# A minibinder against a SigE family sigma factor

The starting design is a 75-residue minibinder with four helices, lying across a SigE family RNA polymerase sigma factor from Propionibacteriaceae.

Target: MPTNVELQESFKDFVSANLPHLVKVARSLTGNVDAADELVQTAMEKACRAWPKVIQAADPLSYVRRILVNSAYDSWRRKRRLQQIFKPAEEDSDPPAAHPWGDPQRSLDRSSTIEELFRPLSPRERAVITLRFLADLTEAATAYELGIAVGTVKSTTARALRKMRVVDVETIGV

Starting design: MSLESFREYTETDGPYRAALYFSPADVRLARAAVGLFRELEERYREAGRDDLTEAELDSEILAEVDEALAELRRQ

The two are predicted to dock like this:
Amino acid sequence: MPTNVELQESFKDFVSANLPHLVKVARSLTGNVDAADELVQTAMEKACRAWPKVIQAADPLSYVRRILVNSAYDSWRRKRRLQQIFKPAEEDSDPPAAHPWGDPQRSLDRSSTIEELFRPLSPRERAVITLRFLADLTEAATAYELGIAVGTVKSTTARALRKMRVVDVETIGV
Amino acid sequence: MSLESFREYTETDGPYRAALYFSPADVRLARAAVGLFRELEERYREAGRDDLTEAELDSEILAEVDEALAELRRQ
């Protein structure tokens, strides 16, 4: 049985190896930087608490990615409940973090283009597109991680791609 | 690594937040998937493929998109 020191070292090694990928998945799922940060914090807290179980899994990255996706669903469900009680724009407005180099130093057109593609998508559609194309999972692996049927992955993918239509290719190319 | 160490690691100023942006390859793949799906959908419509259900059409188009993306990833 691994010691507490060994568990903490393996968690550190996992974070070092996989955090950039998990951050990208979180960014895709949430559509904004602050929500992605919150999602990563929540998911990694859960992964850390379950870490003895996670390291025994056949694919620890897949396990943690499922935690990330499930945490995103929980957040969307909670936000939907609050929206029924409170105006979301007043409560859930996402004022951008005022980082001097983060958003303005990155290509706004490139980031804006991906966000525009994902904007019309439902939470399930975002999850399917993210896992299928940005994480390069098969339809079967995607179905497994989301806990849905493969046929649902297919229909959701098609519906999402129809919604993600970009009307101006030259805008993306800039 | 402890939870507190992880929180501090991710609260460092700009480097963590800068990692939240998509790579050019991610953008290229997303655009390719959308463009291919739309183009193939149009081709099937122009060909008069009324013999296919929507599910069959989607499945055929997605298989072609997957094939094309696999080739793109190999480059």
């Amino acid at each position: 049985m691994p010691t507490n020191v060994e568990l903490q070292e393996s968690f550190k090694d996992f974070v070092s190896a996989n955090l950039p990928h998990l951050v990208k998945v979180a960014r895709s799922l949430t559509g904004n930087v602050d929500a992605a940060d919150e999602l990563v914090q929540t998911a990694m807290e859960k992964a850390c608490r379950a870490w003895p179980k996670v390291i025994q899994a056949a694919d620890p990255l897949s396990y943690v990615r499922r935690i990330l996706v499930n945490s995103a669903y929980d957040s969307w469900r909670r936000k939907r409940r609050l929206q029924q009680i409170f105006k979301p724009a007043e409560e859930d407005s996402d004022p951008p973090a005022a980082h001097p180099w983060g958003d303005p130093q990155r290509s706004l057109d490139r980031s804006s283009t991906i966000e525009e593609l994902f904007r019309p998508l439902s939470p399930r559609e975002r999850a399917v597109i993210t896992l299928r194309f940005l994480a390069d999972l098969t339809e079967a692996a995607t179905a497994y991680e989301l806990g849905i049927a493969v046929g649902t992955v297919k229909s959701t993918t098609a519906r999402a791609l129809r919604k993600m239509r970009v009307v101006d290719v030259e805008t993306i190319g800039v | 690594m402890s939870l507190e160490s992880f929180r501090e690691y991710t609260e460092t100023d700009g480097p963590y937040r800068a990692a939240l942006y998509f790579s050019p390859a991610d953008v290229r793949l997303a655009r390719a998937a959308v463009g291919l799906f739309r183009e193939l959908e149009e081709r099937y419509r122009e060909a008069g493929r009324d013999d296919l259900t929507e599910a069959e059409l989607d499945s055929e188009i997605l298989a072609e998109v997957d094939e094309a993306l696999a080739e793109l990833r190999r480059q």

Binder helices 1 and 2 rest on the target's N-terminal helices, around Leu19, Val23 and Asp37. Helices 3 and 4 cover the target's C-terminal region, including Phe133 and the stretch from Lys154 to Met164. All structures and binding effects here come from a prediction model, not from laboratory measurement.

Replacements are always in the binder, and the residues they contact are the target's. Each trial builds on the current lead, initially the starting design.

## Helices 3 and 4

Problem 1. Arg38 in helix 3 grazes target Arg165 and Val166. Does R38V hurt binding?

Solution. No, predicted binding is essentially unchanged, so the lead stands. Valine rests against Arg165, and the arginine seems dispensable.

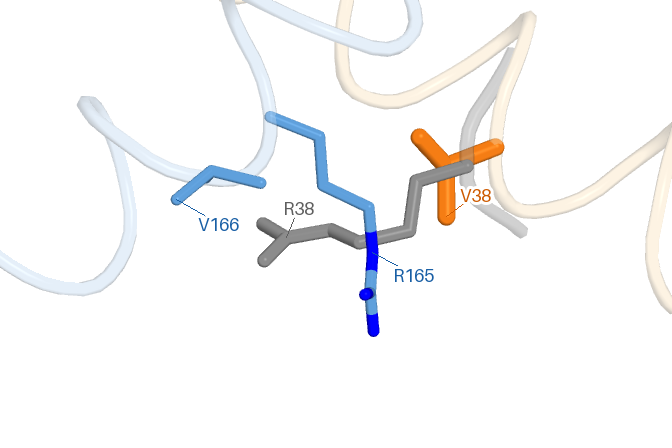
R38V beside target Arg165 and Val166, with the old side chain gray, the new one orange and target residues blue. Each close-up shows one of several predicted models, with close polar atoms joined by dashes; a bond that most other predictions lack is treated as absent in the text.

Problem 2. Leu29 in helix 3 brushes target Phe133, and Leu62 in helix 4 packs against Lys154 and Thr157. What is the likely effect of L29F with L62E?

Solution. Likely a large loss in binding. Phe29 settles on Phe133, while Glu62 keeps the leucine's partners and adds Ala158 but lies near target Glu139. Binder Ser59 loses its hydrogen bond to Lys154. Charge repulsion may contribute, though neither replacement is tested alone.

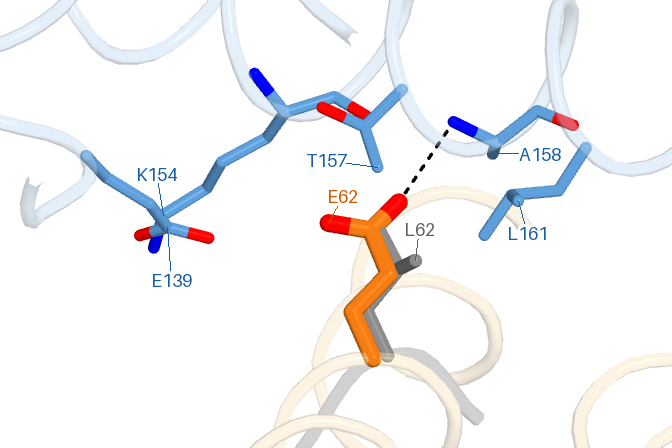
L62E among target Glu139, Lys154, Thr157 and Ala158.

Problem 3. The terminal Met1 touches target Gln8, Phe11, Lys12 and Val15. Phe37 in helix 3 covers Ala158, Leu161 and Arg162, and Asp58 in helix 4 forms a salt bridge with Arg162. With M1A, F37L and D58W, is binding expected to hold, rise or fall?

Solution. It is expected to fall sharply. Ala1 touches Phe11 and Trp51, Leu37 retains only Leu161, and Trp58 meets Ala158 and Leu161 without the salt bridge. Weaker contact around Arg162 is a plausible cause.

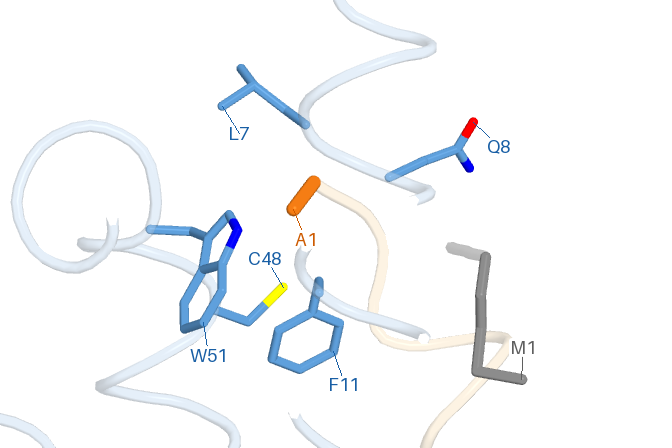
M1A near target Gln8, Phe11 and Trp51, with the old binder overlaid on the new pose.

Problem 4. Binder Phe37 spans target Ala158, Leu161 and Arg162. Does F37L alone hurt binding?

Solution. Yes, the predicted loss is large. Leucine reaches only Leu161, suggesting that this patch needs the ring's breadth as well as its hydrophobicity. This replacement could by itself account for the previous trial's loss.

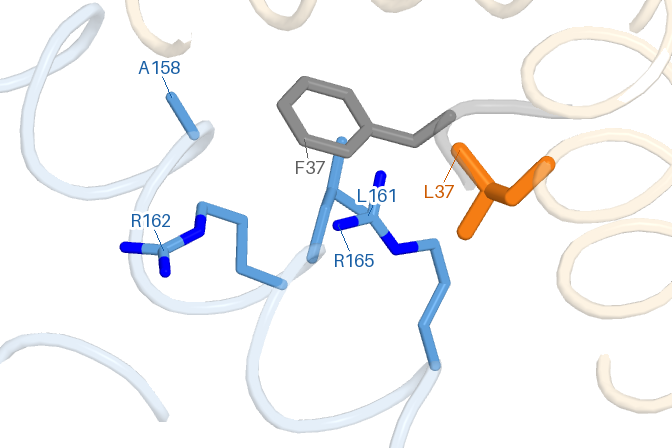
F37L against target Ala158, Leu161 and Arg162.

## The N-terminus and its neighbouring helices

Problem 5. Binder Met1 makes a backbone hydrogen bond with target Gln8 and lies against Phe11, Lys12 and Val15. What is the likely effect of M1W?

Solution. Likely no real change, and the lead stays. Tryptophan moves to a patch including Leu7, Trp51 and Pro52, bonding to the Cys48 backbone. The terminus apparently has alternative resting places.

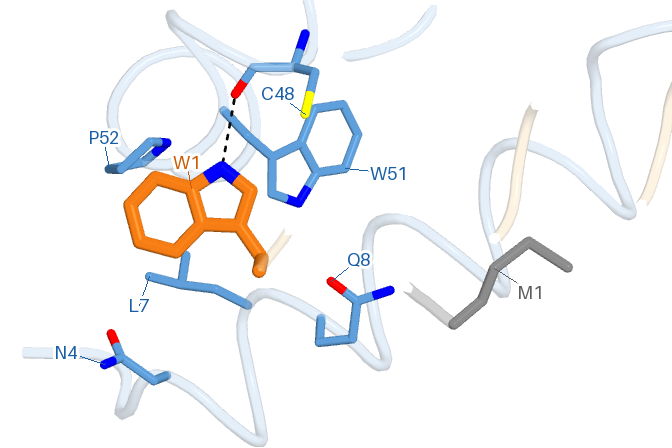
M1W near target Leu7, Cys48, Trp51 and Pro52, with the old binder overlaid on the new pose.

Problem 6. Leu20 in helix 2 sits on target Val23 and Val33. Should L20H keep, gain or lose binding?

Solution. It is predicted to keep it, leaving the lead unchanged. Histidine retains both valines and adds hydrogen bonds with Arg27 and Asp37. Contacts lost at binder Met1 and Thr10 may offset these gains.

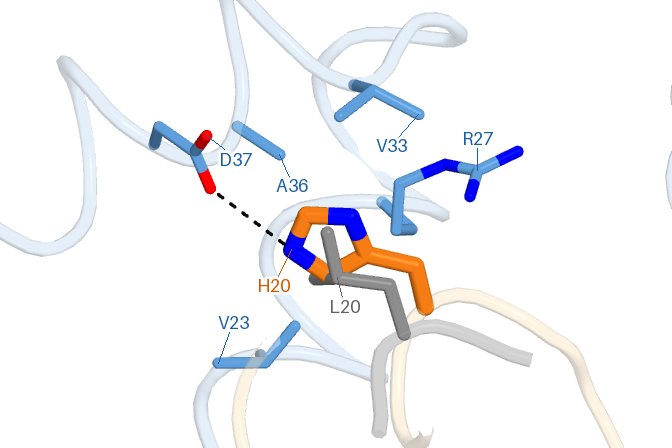
L20H among target Val23, Arg27, Val33 and Asp37.

Problem 7. In helix 4, Leu62 touches target Lys154 and Thr157, and Leu69 touches Phe133. Does L62N with L69V hurt binding?

Solution. Yes, predicted binding drops. Asn62 bonds to the Lys154 backbone and still meets Thr157, while Val69 keeps Phe133. Reduced nonpolar surface at either position may be responsible.

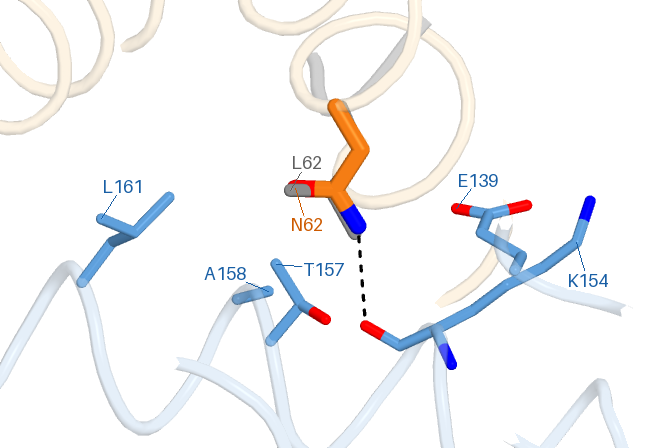
L62N beside target Lys154 and Thr157.

Problem 8. Tyr9 in helix 1 leans on target Leu19, while Pro15 in helix 2 has no lasting contact. What is the likely effect of Y9N with P15N?

Solution. Likely little change, so neither is kept. Neither asparagine engages the target, suggesting that the tyrosine's contact matters little.

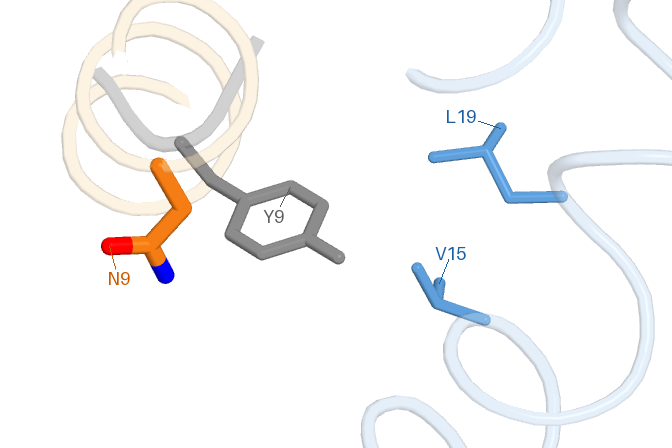
Y9N near target Val15 and Leu19.

## The central loop and the helices before and after it

Problem 9. Tyr21, in the loop after helix 2, skims target Asp103, and Ala30 in helix 3 touches Ile114. With Y21E and A30I, is binding expected to hold, rise or fall?

Solution. It is expected to rise, and this becomes the current lead. Glu21 hydrogen-bonds to Ser111, despite the like charge of Asp109 nearby. Ile30 reaches Leu134 and Met164, plausibly filling hydrophobic space that alanine leaves empty. Either replacement could be responsible.

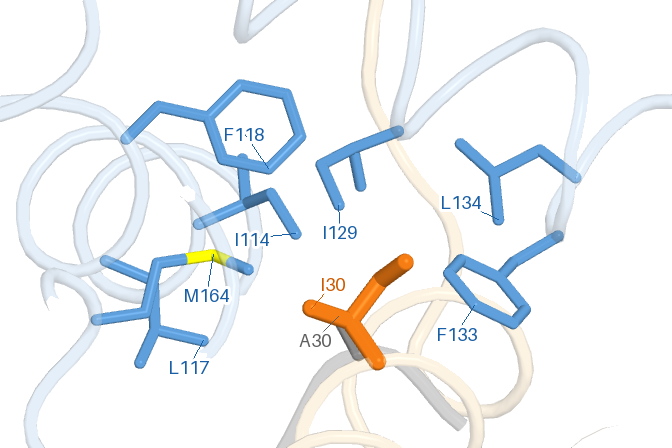
A30I among target Ile114, Phe133, Leu134 and Met164.

Problem 10. Ala19 in helix 2 touches target Val23. Does A19M hurt binding?

Solution. No, it is predicted to help and joins the current lead. Methionine spreads over target Leu19, Pro20 and Val23, so its longer, flexible side chain probably covers this nonpolar surface better.

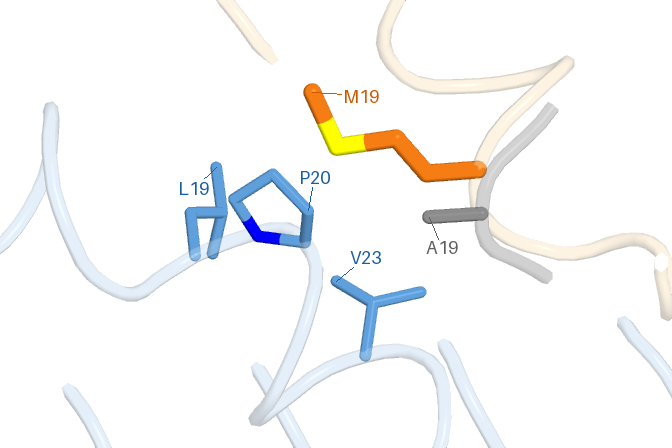
A19M against target Leu19, Pro20 and Val23.

Problem 11. Leu3 in helix 1 touches target Glu45. Binder Leu20 now meets Val23, Val33, Ala36 and Asp37, and Arg38 rests on Arg165. What is the likely effect of L3I, L20F and R38A?

Solution. Likely a gain, and all three enter the current lead. Ile3 adds Cys48, while Phe20 and Ala38 keep the same partners. The ring may fill its site better, or alanine may relieve repulsion from Arg165, although valine at 38 made no real difference earlier. The contacts do not settle which.

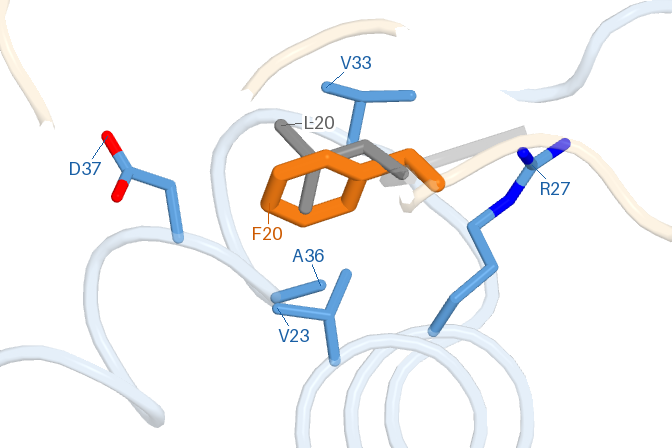
L20F among target Val23, Val33, Ala36 and Asp37.

Problem 12. Thr10 in helix 1 hydrogen-bonds to target Gln41. Asp26 in helix 3 pairs with Lys24 and touches Leu134. Should T10Q with D26R keep, gain or lose binding?

Solution. The pair is predicted to lose binding. Gln10 only brushes Asp37 and Gln41. Arg26 trades Lys24 for a salt bridge with Asp136 and a bond to the Phe133 backbone, which apparently do not make up for the lost polar contacts.

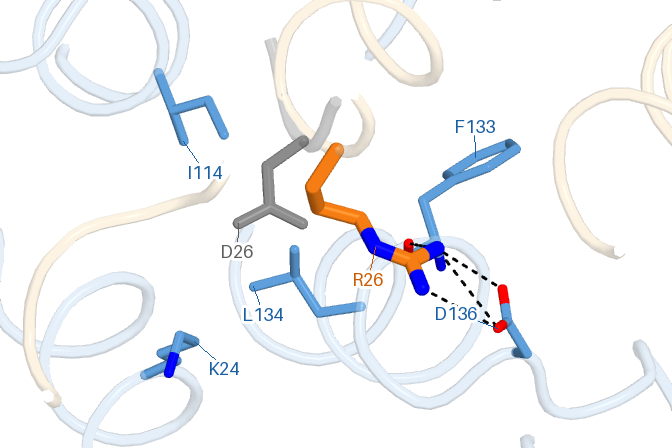
D26R near target Lys24, Phe133, Leu134 and Asp136.

Problem 13. Ser2, at the binder's N-terminus, grazes target Gln8. Does S2T hurt binding?

Solution. No, predicted binding barely moves, and the lead stands. Threonine makes the same glancing contact.

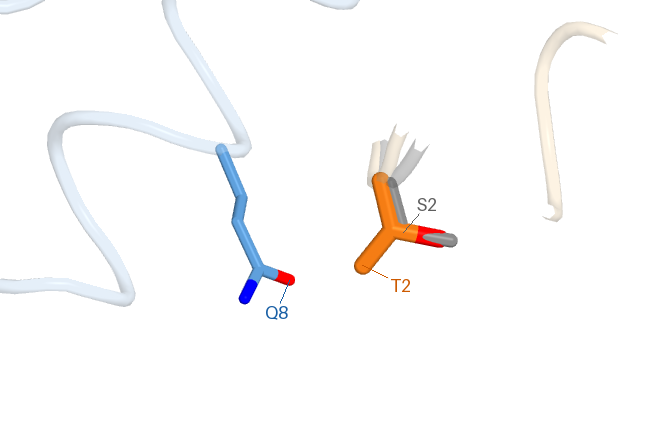
S2T beside target Gln8.

## Polar and aromatic contacts across the interface

Problem 14. Tyr16 in helix 2 touches target Leu19 and hydrogen-bonds to Asp37. Binder Asp58 pairs with Arg162, and Leu62 lies on Lys154 and Thr157. What is the likely effect of Y16F, D58E and L62D?

Solution. Likely a large loss. Phe16 keeps the packing without the hydrogen bond, and Glu58 preserves the salt bridge. Asp62 loses the leucine's packing and sits near Glu139. Each polar replacement at 62 accompanies a predicted loss, which casts suspicion there, though none is isolated.

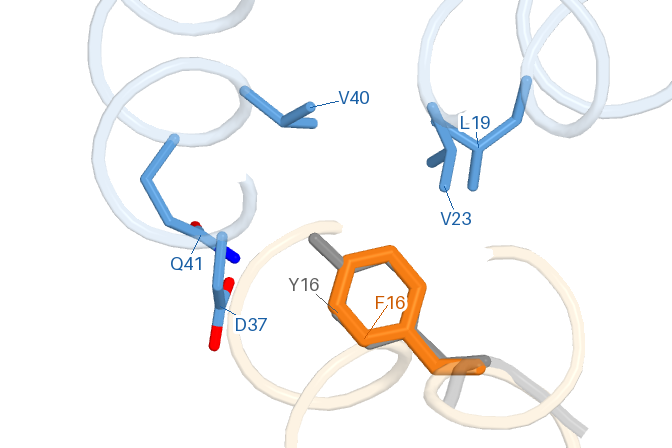
Y16F beside target Leu19 and Asp37.

Problem 15. Binder Tyr16 bonds to target Asp37, Phe22 in the central loop touches Lys24, Arg27, Ser28 and Ile114, and Asp26 pairs with Lys24. With Y16K, F22D and D26G, is binding expected to hold, rise or fall?

Solution. It is expected to fall steeply, and the binder shifts position. Lys16 makes no stable contact, Asp22 retains only Lys24, and Gly26 just skims Leu134. Removing two rings and a salt bridge together probably loosens the middle of the interface.

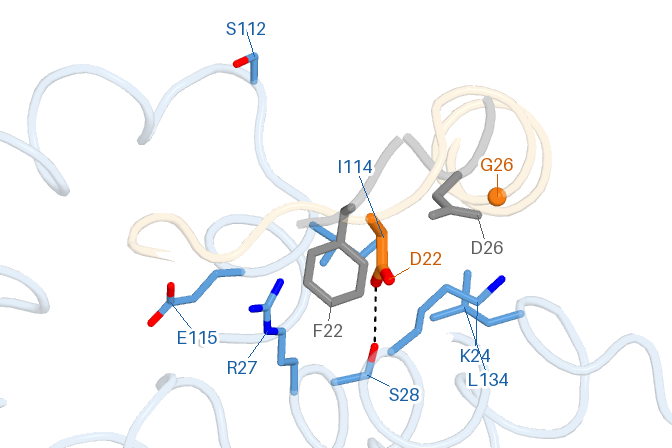
F22D and D26G near target Lys24, Arg27, Ile114 and Leu134.

Problem 16. Ala68 in helix 4 makes no lasting target contact. Does A68R hurt binding?

Solution. No, predicted binding is about the same, so the lead stays. Arginine also finds no partner.

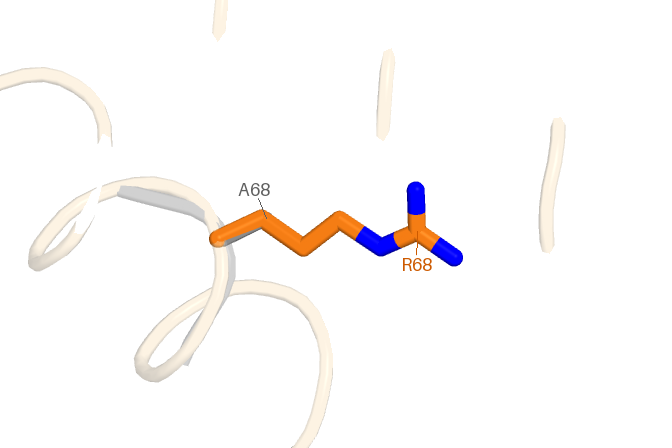
A68R, with no target residue close enough to draw.

Problem 17. Binder Tyr9 touches target Leu19. In helix 3, Arg31 pairs with Asp168 and bonds to the Gly173 backbone, while Val34 meets Met164 and Arg165. What is the likely effect of Y9F, R31H and V34D?

Solution. Likely a loss. Phe9 keeps Leu19. His31 touches Thr113 and Leu117 but reduces the salt bridge to a hydrogen bond. Asp34 bonds to the Arg165 backbone yet lies near Asp168, so poorer charge matching there may be the cost.

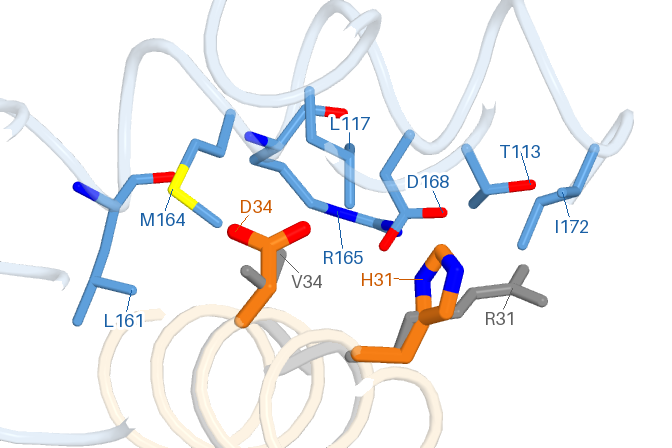
V34D and R31H near target Leu117, Met164, Arg165 and Asp168.

Problem 18. Phe6 in helix 1 covers target Val15, Leu19, Val40 and Met44. Arg17 in helix 2 pairs with Asp34 and Asp37, and Glu54 in helix 4 with Arg162. Should F6E, R17A and E54Q together keep, gain or lose binding?

Solution. They are predicted to keep it, and the lead stands. Glu6 and Ala17 leave the target, and Gln54 only grazes Arg162. The contacts do not explain this tolerance.

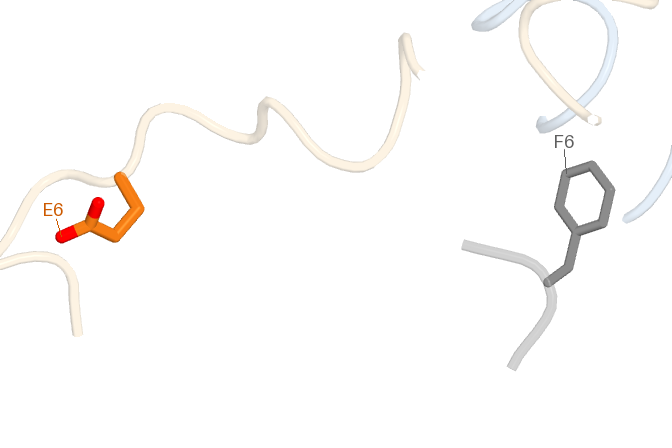
F6E, with the old binder overlaid on the new pose and no target residue close enough to draw.

## What this target wants from a binder

The best design is the lead from trial 11, carrying L3I, A19M, L20F, Y21E, A30I and R38A. It is predicted to bind far better than the start, with a confidently modelled interface.

Final design: MSIESFREYTETDGPYRAMFEFSPADVRLIRAAVGLFAELEERYREAGRDDLTEAELDSEILAEVDEALAELRRQ

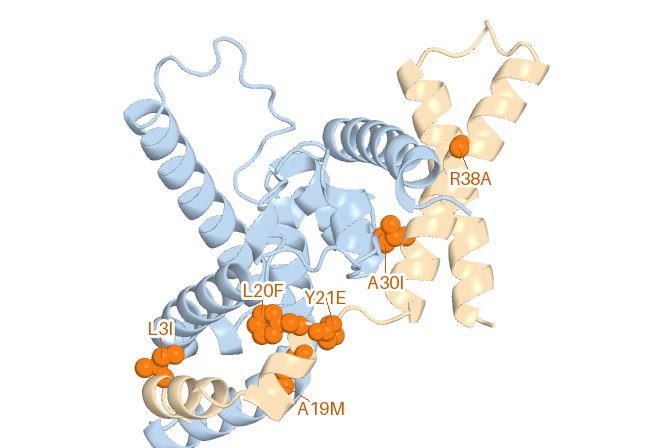
The final complex, with the target pale blue, the binder pale orange and side chains that differ from the start as orange spheres.

The predictions favor broad nonpolar coverage. The clearest evidence is for binder Phe37 over target Ala158, Leu161 and Arg162, and binder Met19 over target Leu19, Pro20 and Val23. Combined trials also support binder Phe20, Ile30 and Leu62, with the rings of Tyr16 and Phe22 left in place.

Among charged contacts, the predictions favor keeping binder Asp26 opposite target Lys24, and binder Arg31 opposite target Asp168, though neither is tested alone. Binder positions 1, 2, 6, 9, 15, 17, 38, 54 and 68 appear more forgiving. The changes to avoid are shrinking Phe37 to leucine and, more tentatively, making position 62 polar or placing an acid at 34, since both positions lie near acidic target residues.